# A nanobody against a thioredoxin-like protein from Endogonales

The starting nanobody lay against its target, a thioredoxin-like protein from Endogonales, with all three CDR loops and part of its framework. All structures and binding effects here were computed, and none was measured.

Target sequence: MSFRDIVRLPILSIFHSPACSKSRATLAILERAIPTAGDPTVPRFRLDVVEYTKQPPTSTQLRLAAQYLGLQGEAVQAMLRPDAPKVRDVDEMIQVVGQDPARLERPIVVDWEGAKAVIGRPPERVEELIRERIEGKDE

Starting nanobody: DVQLQESGGGLVQAGGSLRLSCAASGSLSSVALMGWWRQAPGKEREFVARISSRGRTLLADSVKGRFTISIDSAENTLALQMNRLKPEDTAVYYCFAMNRNDYWGQGTQVTVSS

The two are predicted to dock like this:
């Protein structure tokens, strides 16, 4: 196995809930942005759709998502549903999600290549992240 | 599954250099990030450097200008070049890969003497 075999497309993840209208709307925006304008069979990025209540994010994914969102300390509360327990830092937020993944705020979208993330509330916030993804490959 | 194996750790004097290598086996096609984390005694594991699927790098502020992360095509390894080492860099260094799962190597000890 060669490191040259690593997939060269940027990978975005959406931590998605099919039951949430904002999560569904955010996913739709992402999906519409995948095709390359000149050749719709060529994707601009890979989209990993994670139903986080079925496959919870790892502790590392949650830490990186918090970092990419620019959240630390008590501000990580923004990654949790409003009725979730109060947390003081990333470690406590990870514990809350580990105990009950449904407490994760949705959707969270991460551009791993660009080290950027957004919470898709409202869903249109993901449009800037997509624009940066598409334009950033030229830099 | 991805399996990772580090090498290149050791004892070095302050101001010196070391080059860590990480060999990977298994499928890398879905890996979003590879990189290095470290853990000093009594501390939490901390981010050092990462390289993305397209080769973009990001380094922790504490190591910028001193460390370089790269893919070594000739050796087929992920490398961490560590220059101008300080006693504060003493830690176990872990190779890391991520897709939906996290994959960690066993770690390699780096000790920087003053």
């Amino acid at each position: 196995m060669s490191f040259r075999d690593i997939v060269r497309l940027p990978i975005l993840s959406i931590f998605h809930s099919p039951a949430c209208s904002k999560s569904r709307a955010t996913l739709a925006i992402l999906e519409r942005a995948i095709p390359t304008a000149g050749d719709p069979t060529v994707p601009r990025f890979r989209l990993d759709v994670v139903e986080y209540t079925k496959q919870p994010p790892t502790s590392t994914q949650l830490r990186l998502a918090a970092q990419y969102l620019g959240l630390q300390g008590e501000a990580v509360q923004a990654m949790l549903r409003p009725d979730a327990p109060k947390v003081r830092d990333v470690d406590e937020m990870i514990q809350v999600v580990g105990q009950d993944p449904a407490r994760l705020e949705r959707p969270i979208v991460v551009d791993w290549e660009g080290a950027k993330a957004v919470i898709g509330r409202p869903p249109e916030r993901v449009e800037e992240l997509i624009r940066e993804r598409i334009e950033g490959k030229d830099e | 599954d991805v399996q990772l194996q580090e090498s290149g750790g050791g004892l070095v004097q302050a101001g010196g250099s070391l080059r860590l290598s990480c060999a990977a086996s298994g499928s890398l096609s879905s890996v979003a990030l590879m990189g290095w984390w470290r853990q000093a005694p009594g501390k939490e594991r901390e981010f050092v450097a990462r390289i993305s699927s397209r080769g973009r790098t990001l380094l922790a502020d504490s190591v910028k200008g001193r460390f370089t992360i790269s893919i070594d095509s000739a050796e087929n390894t992920l490398a961490l070049q560590m220059n101008r080492l300080k006693p504060e860099d003493t830690a176990v260094y872990y190779c890391f890969a991520m897709n939906r799962n996290d994959y960690w190597g066993q770690g390699t000890q780096v000790t920087v003497s003053s």

Numbering runs sequentially along each chain, without an antibody scheme. CDR1 and the nearby framework enclosed the target's Phe3, CDR2 met its Glu113, and CDR3 reached from its Asp48 to Gln61. Each round tested replacements on the parent, the best design so far, which changed only when a variant beat it.

## CDR3 and CDR1

Round 1 made N99T at the binder's Asn99, whose backbone hydrogen-bonded to target Gln61. With this replacement, predicted affinity slipped. The bond survived, so the contacts did not explain the loss.

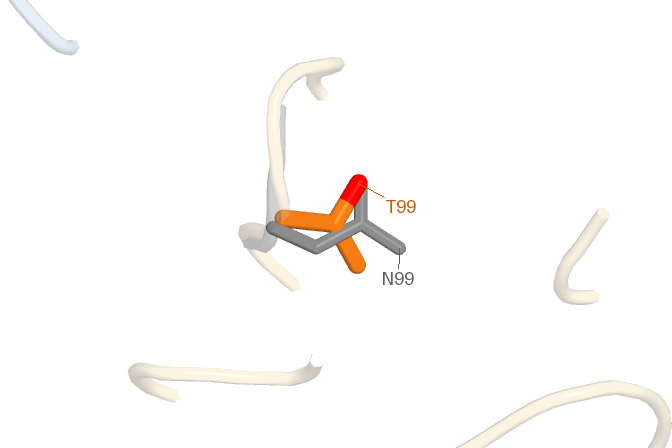
N99T, with no target residue near enough to draw; close-ups show old side chains in gray, new ones in orange and target residues in blue. Each close-up shows one of several predicted models, with close polar atoms joined by dashes; only those that persist from model to model count as bonds in the text.

Round 2 combined S29F/N99L, at residues whose backbones bonded to target Arg46 and Gln61, respectively. The variant's affinity was estimated to be far below the parent's. No reliable binding arrangement emerged, and neither replacement could be blamed alone.

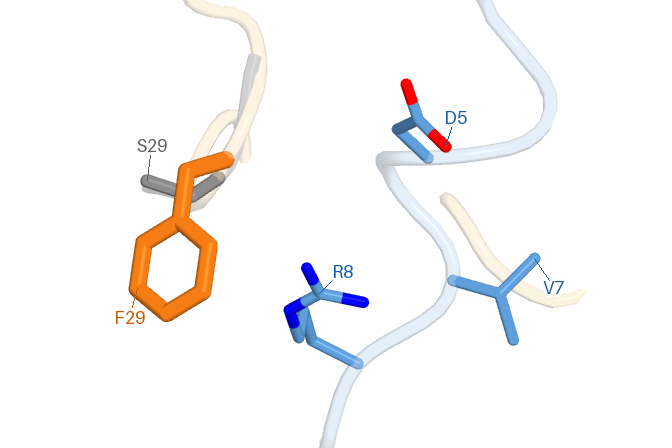
S29F with target Asp5, Val7 and Arg8.

Round 3 made L28P, where leucine packed against target Met1, Phe3 and Ile6. Computed affinity decreased relative to the parent. Proline only grazed Met1, and the binder's Ser29 lost its bond to Arg46. The short, rigid ring probably covered this hydrophobic patch poorly.

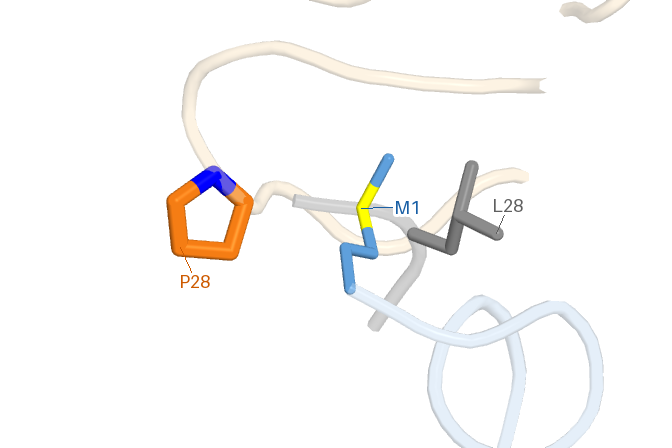
L28P with target Met1, the old binder overlaid on the new pose.

## CDR2 and the neighboring hydrophobic patch

Round 4 made L58P, at a leucine that just brushed target Ala115. Here predicted affinity climbed, and the variant became the parent. Pro58 packed against target Glu139, while the binder's Ser52 gained a hydrogen bond to Asp138 and its Ile51 reached Ile6. Proline restricts the backbone and may have settled CDR2 against the target's acidic C-terminal tail.

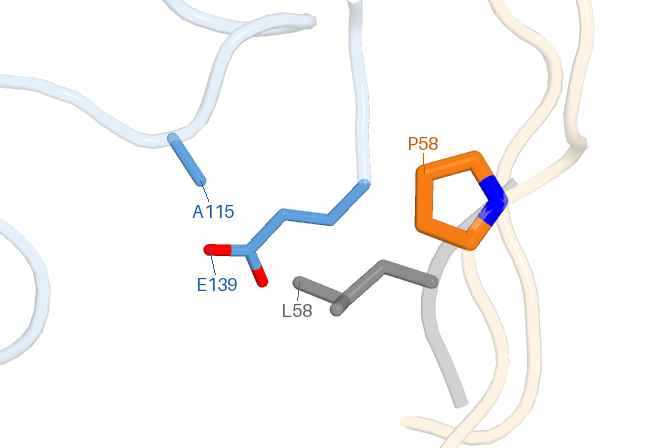
L58P with target Ala115 and Glu139.

Round 5 paired M34V/P58L. The binder's Met34 lay against target Phe3 and Ile6, and Pro58 against Glu139. Estimated affinity was much lower than the parent's. Val34 kept both partners, though perhaps less snugly, while restoring leucine gave up the Glu139 packing, and Ser52's bond to the tail disappeared.

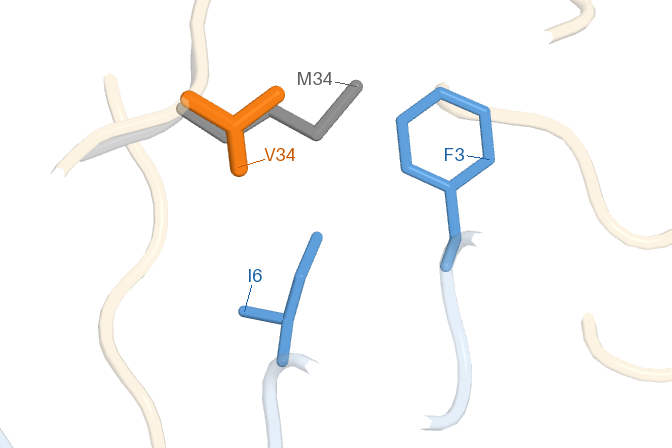
M34V with target Phe3 and Ile6.

Round 6 tried I51V/P58L, changing the residue on target Ile6 and Val7 along with the one on Glu139. Modelled affinity was roughly maintained, and the parent stayed. Val51 had no persistent contact, but the binder's Trp37 picked up target Thr60 and Arg63, possibly compensating. Since this variant also carried Leu58, the shortening of Met34 probably contributed to the previous drop.

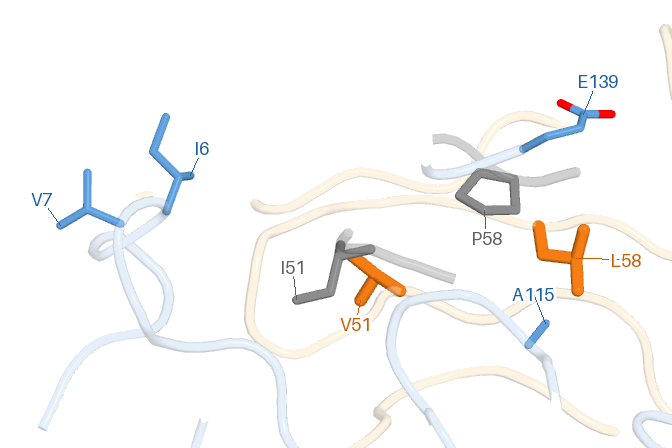
I51V/P58L with target Ile6, Val7, Ala115 and Glu139.

Round 7 introduced A32F/M98Y. The binder's Ala32 touched target Ile11 and Trp112, and Met98 touched Gln61 and Trp112. With both in place, predicted affinity fell steeply. The model found no dependable pose; two added rings may have overcrowded the space around Trp112.

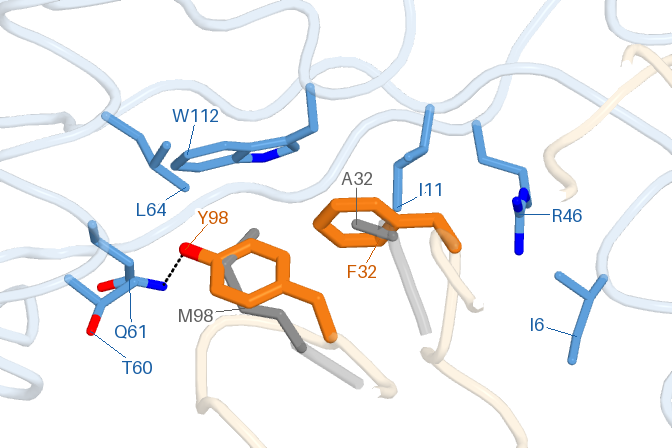
A32F/M98Y with target residues including Ile11, Gln61 and Trp112.

Round 8 made I51M, again at the isoleucine on target Ile6 and Val7. The variant's estimated affinity was below the parent's. Met51 kept only Val7, and the binder's Ser52 lost its bond to Asp138. Both contacts had also vanished in round 6 without a net penalty, so the longer chain may itself have fitted poorly.

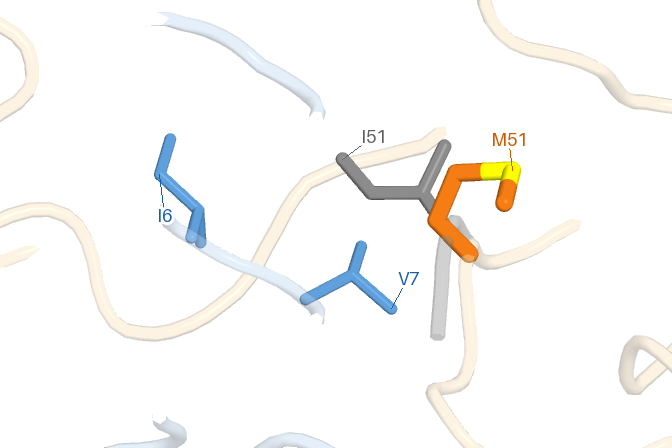
I51M with target Ile6 and Val7.

## The polar contacts of CDR3

Round 9 joined L28R/D102W. The binder's Leu28 covered target Met1, Phe3 and Ile6, while Asp102 hydrogen-bonded to Thr58 and Thr60. Computed affinity decreased sharply, and no convincing complex formed. Either a charge on the hydrophobic patch or a bulky ring replacing the hydrogen-bonding carboxylate could have been responsible.

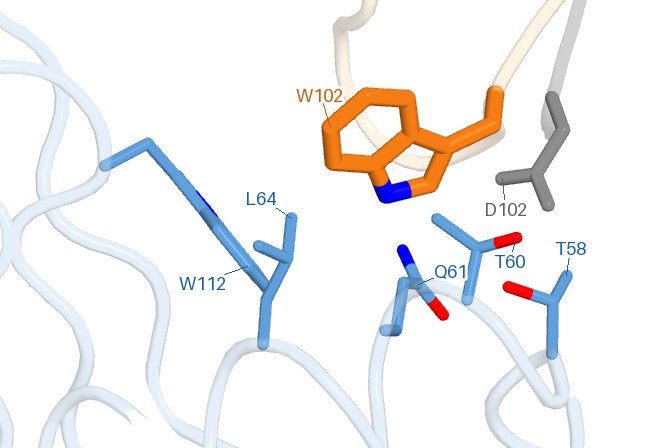
D102W with target residues including Thr58 and Thr60.

Round 10 made R100Y. This arginine formed a salt bridge with target Asp48, hydrogen-bonded to Gln55 and the Val49 backbone, and packed on Val50. With tyrosine there, predicted affinity plunged. Only packing against Gln55 remained, suggesting that the site needed arginine's positive charge and multiple hydrogen-bond donors.

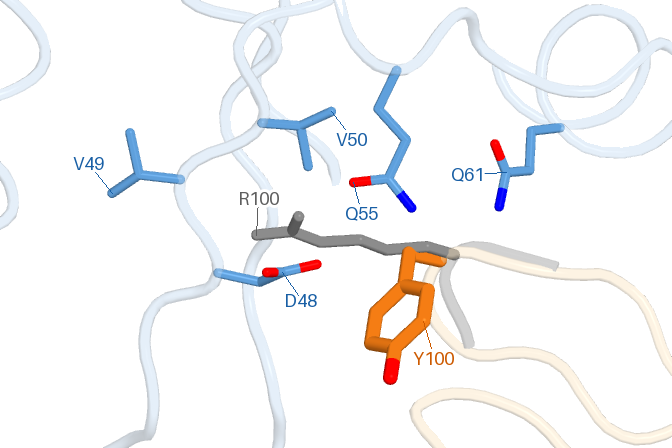
R100Y with target Asp48, Val49, Val50, Gln55 and Gln61.

Round 11 combined N99L/N101R. The binder's Asn99 made its backbone bond to target Gln61, and Asn101 skimmed Gln55 and Thr58. Affinity was estimated to be far lower than the parent's. Leu99 kept the bond and added packing on Ile11 and Asp48, while Arg101 found no steady partner. Asparagine may help shape this loop, which would fit every loss involving position 99.

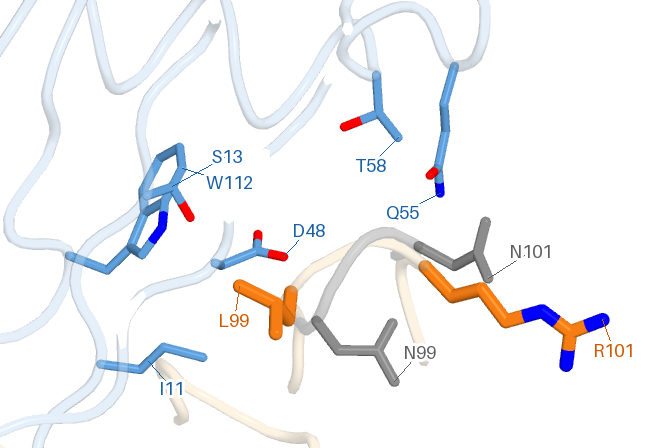
N99L/N101R with target residues including Ile11, Asp48, Gln55 and Thr58.

## CDR2 and the interface rim

Round 12 made S52F, at the serine hydrogen-bonded to target Asp138. Modelled affinity decreased greatly against the parent. The ring packed on target Glu113 instead, and the binder's Ala32 and Leu33 lost Ile11 and Trp112, respectively. Its bulk probably pushed the surfaces out of register.

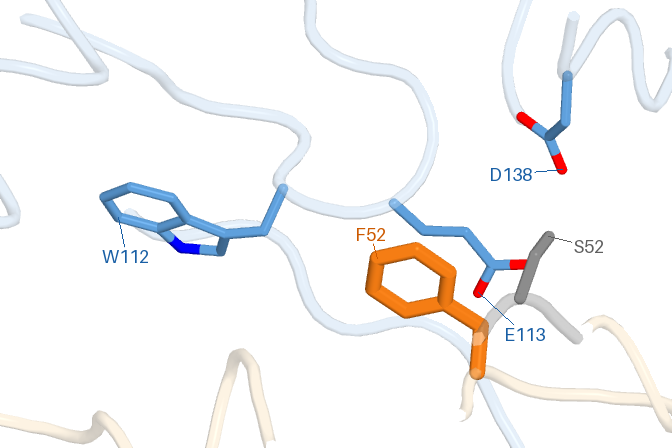
S52F with target Trp112, Glu113 and Asp138.

Round 13 paired S30N/F96Y. The binder's Ser30 lightly touched target Ile11, and Phe96 rested on Thr60. With these replacements, predicted affinity rose, making this the new parent. Asn30 grazed Ile11 and Arg46, and Tyr96 stayed on Thr60. Elsewhere, the binder's Arg54 and Arg100 gained hydrogen bonds to Ile134 and Gln61, respectively. The modest polar additions may have improved the overall seating, but their effects were not separated.

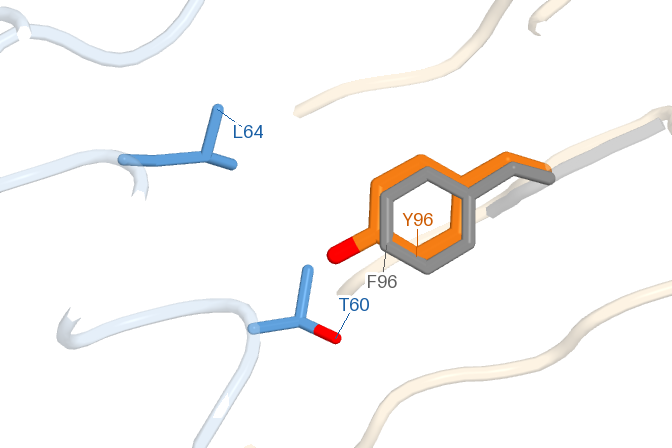
F96Y with target Thr60 and Leu64.

Round 14 made S53G. This serine packed on target Val7 and bonded to Glu113 through both side chain and backbone. The variant's estimated affinity was far beneath the parent's. Glycine retained only the backbone bond, so the missing hydroxyl and a looser loop were plausible causes.

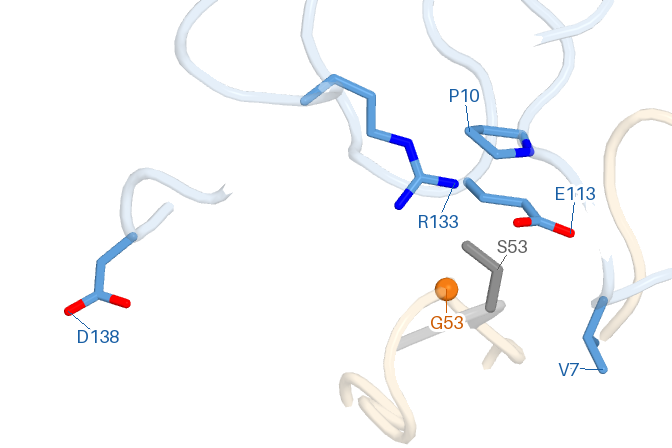
S53G with target residues including Val7 and Glu113.

Round 15 tried V31L/S53R, changing the valine on target Ile6 and the serine on Val7 and Glu113. Computed affinity decreased. Leu31 barely reached Ile6 and Ile11. Arg53 spread over target Val7, Arg8, Pro10 and Glu113 but, like glycine, lacked the side-chain bond. Broader packing may not have repaid that loss, although Leu31 could also have contributed.

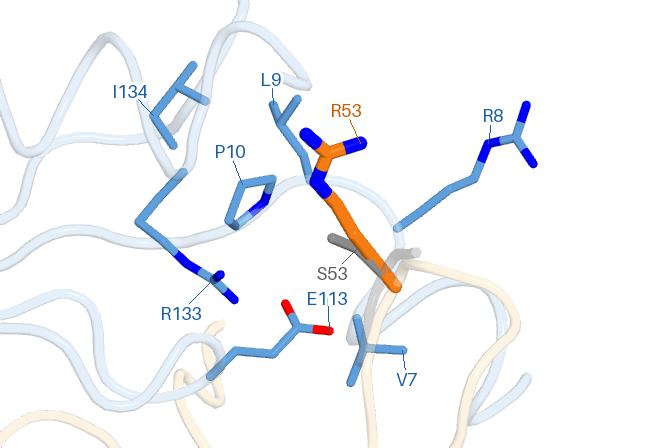
S53R with target residues including Val7, Arg8, Pro10 and Glu113.

Round 16 combined R50L/R56Y. The binder's Arg50 bonded to the backbone of target Glu113, and Arg56 formed a salt bridge with Glu139, close to Lys137. With both replaced, predicted affinity slipped. The binder shifted, leaving Leu50 in faint contact with target Leu64 and Tyr68, and Tyr56 on Ala115. Removing two positive charges probably loosened its hold on this acidic region.

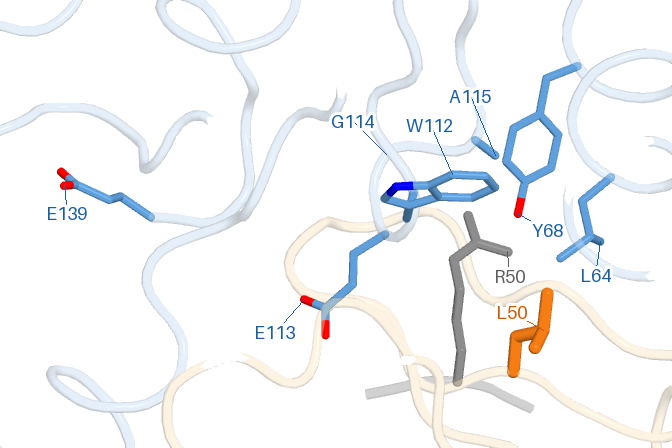
R50L with target residues including Leu64, Tyr68 and Glu113.

## What the target wants from a binder

The best design, from round 13, carried S30N/L58P/F96Y. It had a confidently modelled interface and was predicted to bind far better than the starting nanobody.

Final nanobody: DVQLQESGGGLVQAGGSLRLSCAASGSLSNVALMGWWRQAPGKEREFVARISSRGRTPLADSVKGRFTISIDSAENTLALQMNRLKPEDTAVYYCYAMNRNDYWGQGTQVTVSS

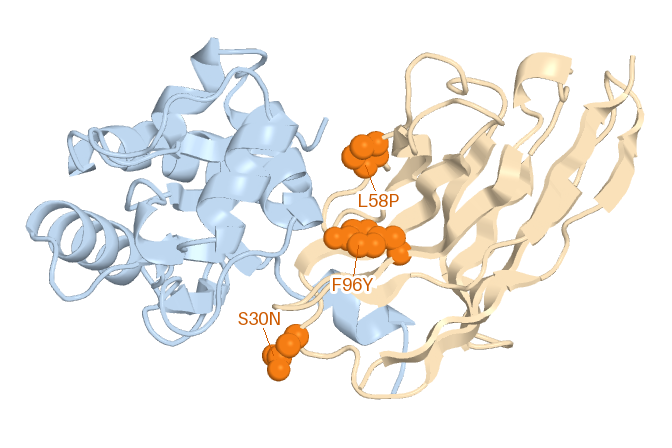
The final complex, with the target in pale blue, the binder in pale orange and changed side chains as orange spheres.

The predictions favored hydrophobic cover for the target's Phe3 and Ile6, supplied by the binder's Leu28, Val31, Met34 and nearby framework. Beside target Trp112, they favored keeping small Ala32 and flexible Met98.

The target's acidic residues were best served by small hydroxyls and long positive side chains: the binder's Ser53 and Arg50 at Glu113, Ser52 at Asp138, Arg56 at Glu139 and, especially, Arg100 at Asp48. The favored design also kept Asn99 and held Asp102 against target Thr58 and Thr60.

Predicted gains came at lightly engaged positions, from Pro58 and the Asn30/Tyr96 pair. The predictions argued against large rings in place of small or charged contact residues, against removing Ser53's hydroxyl, and against proline at position 28.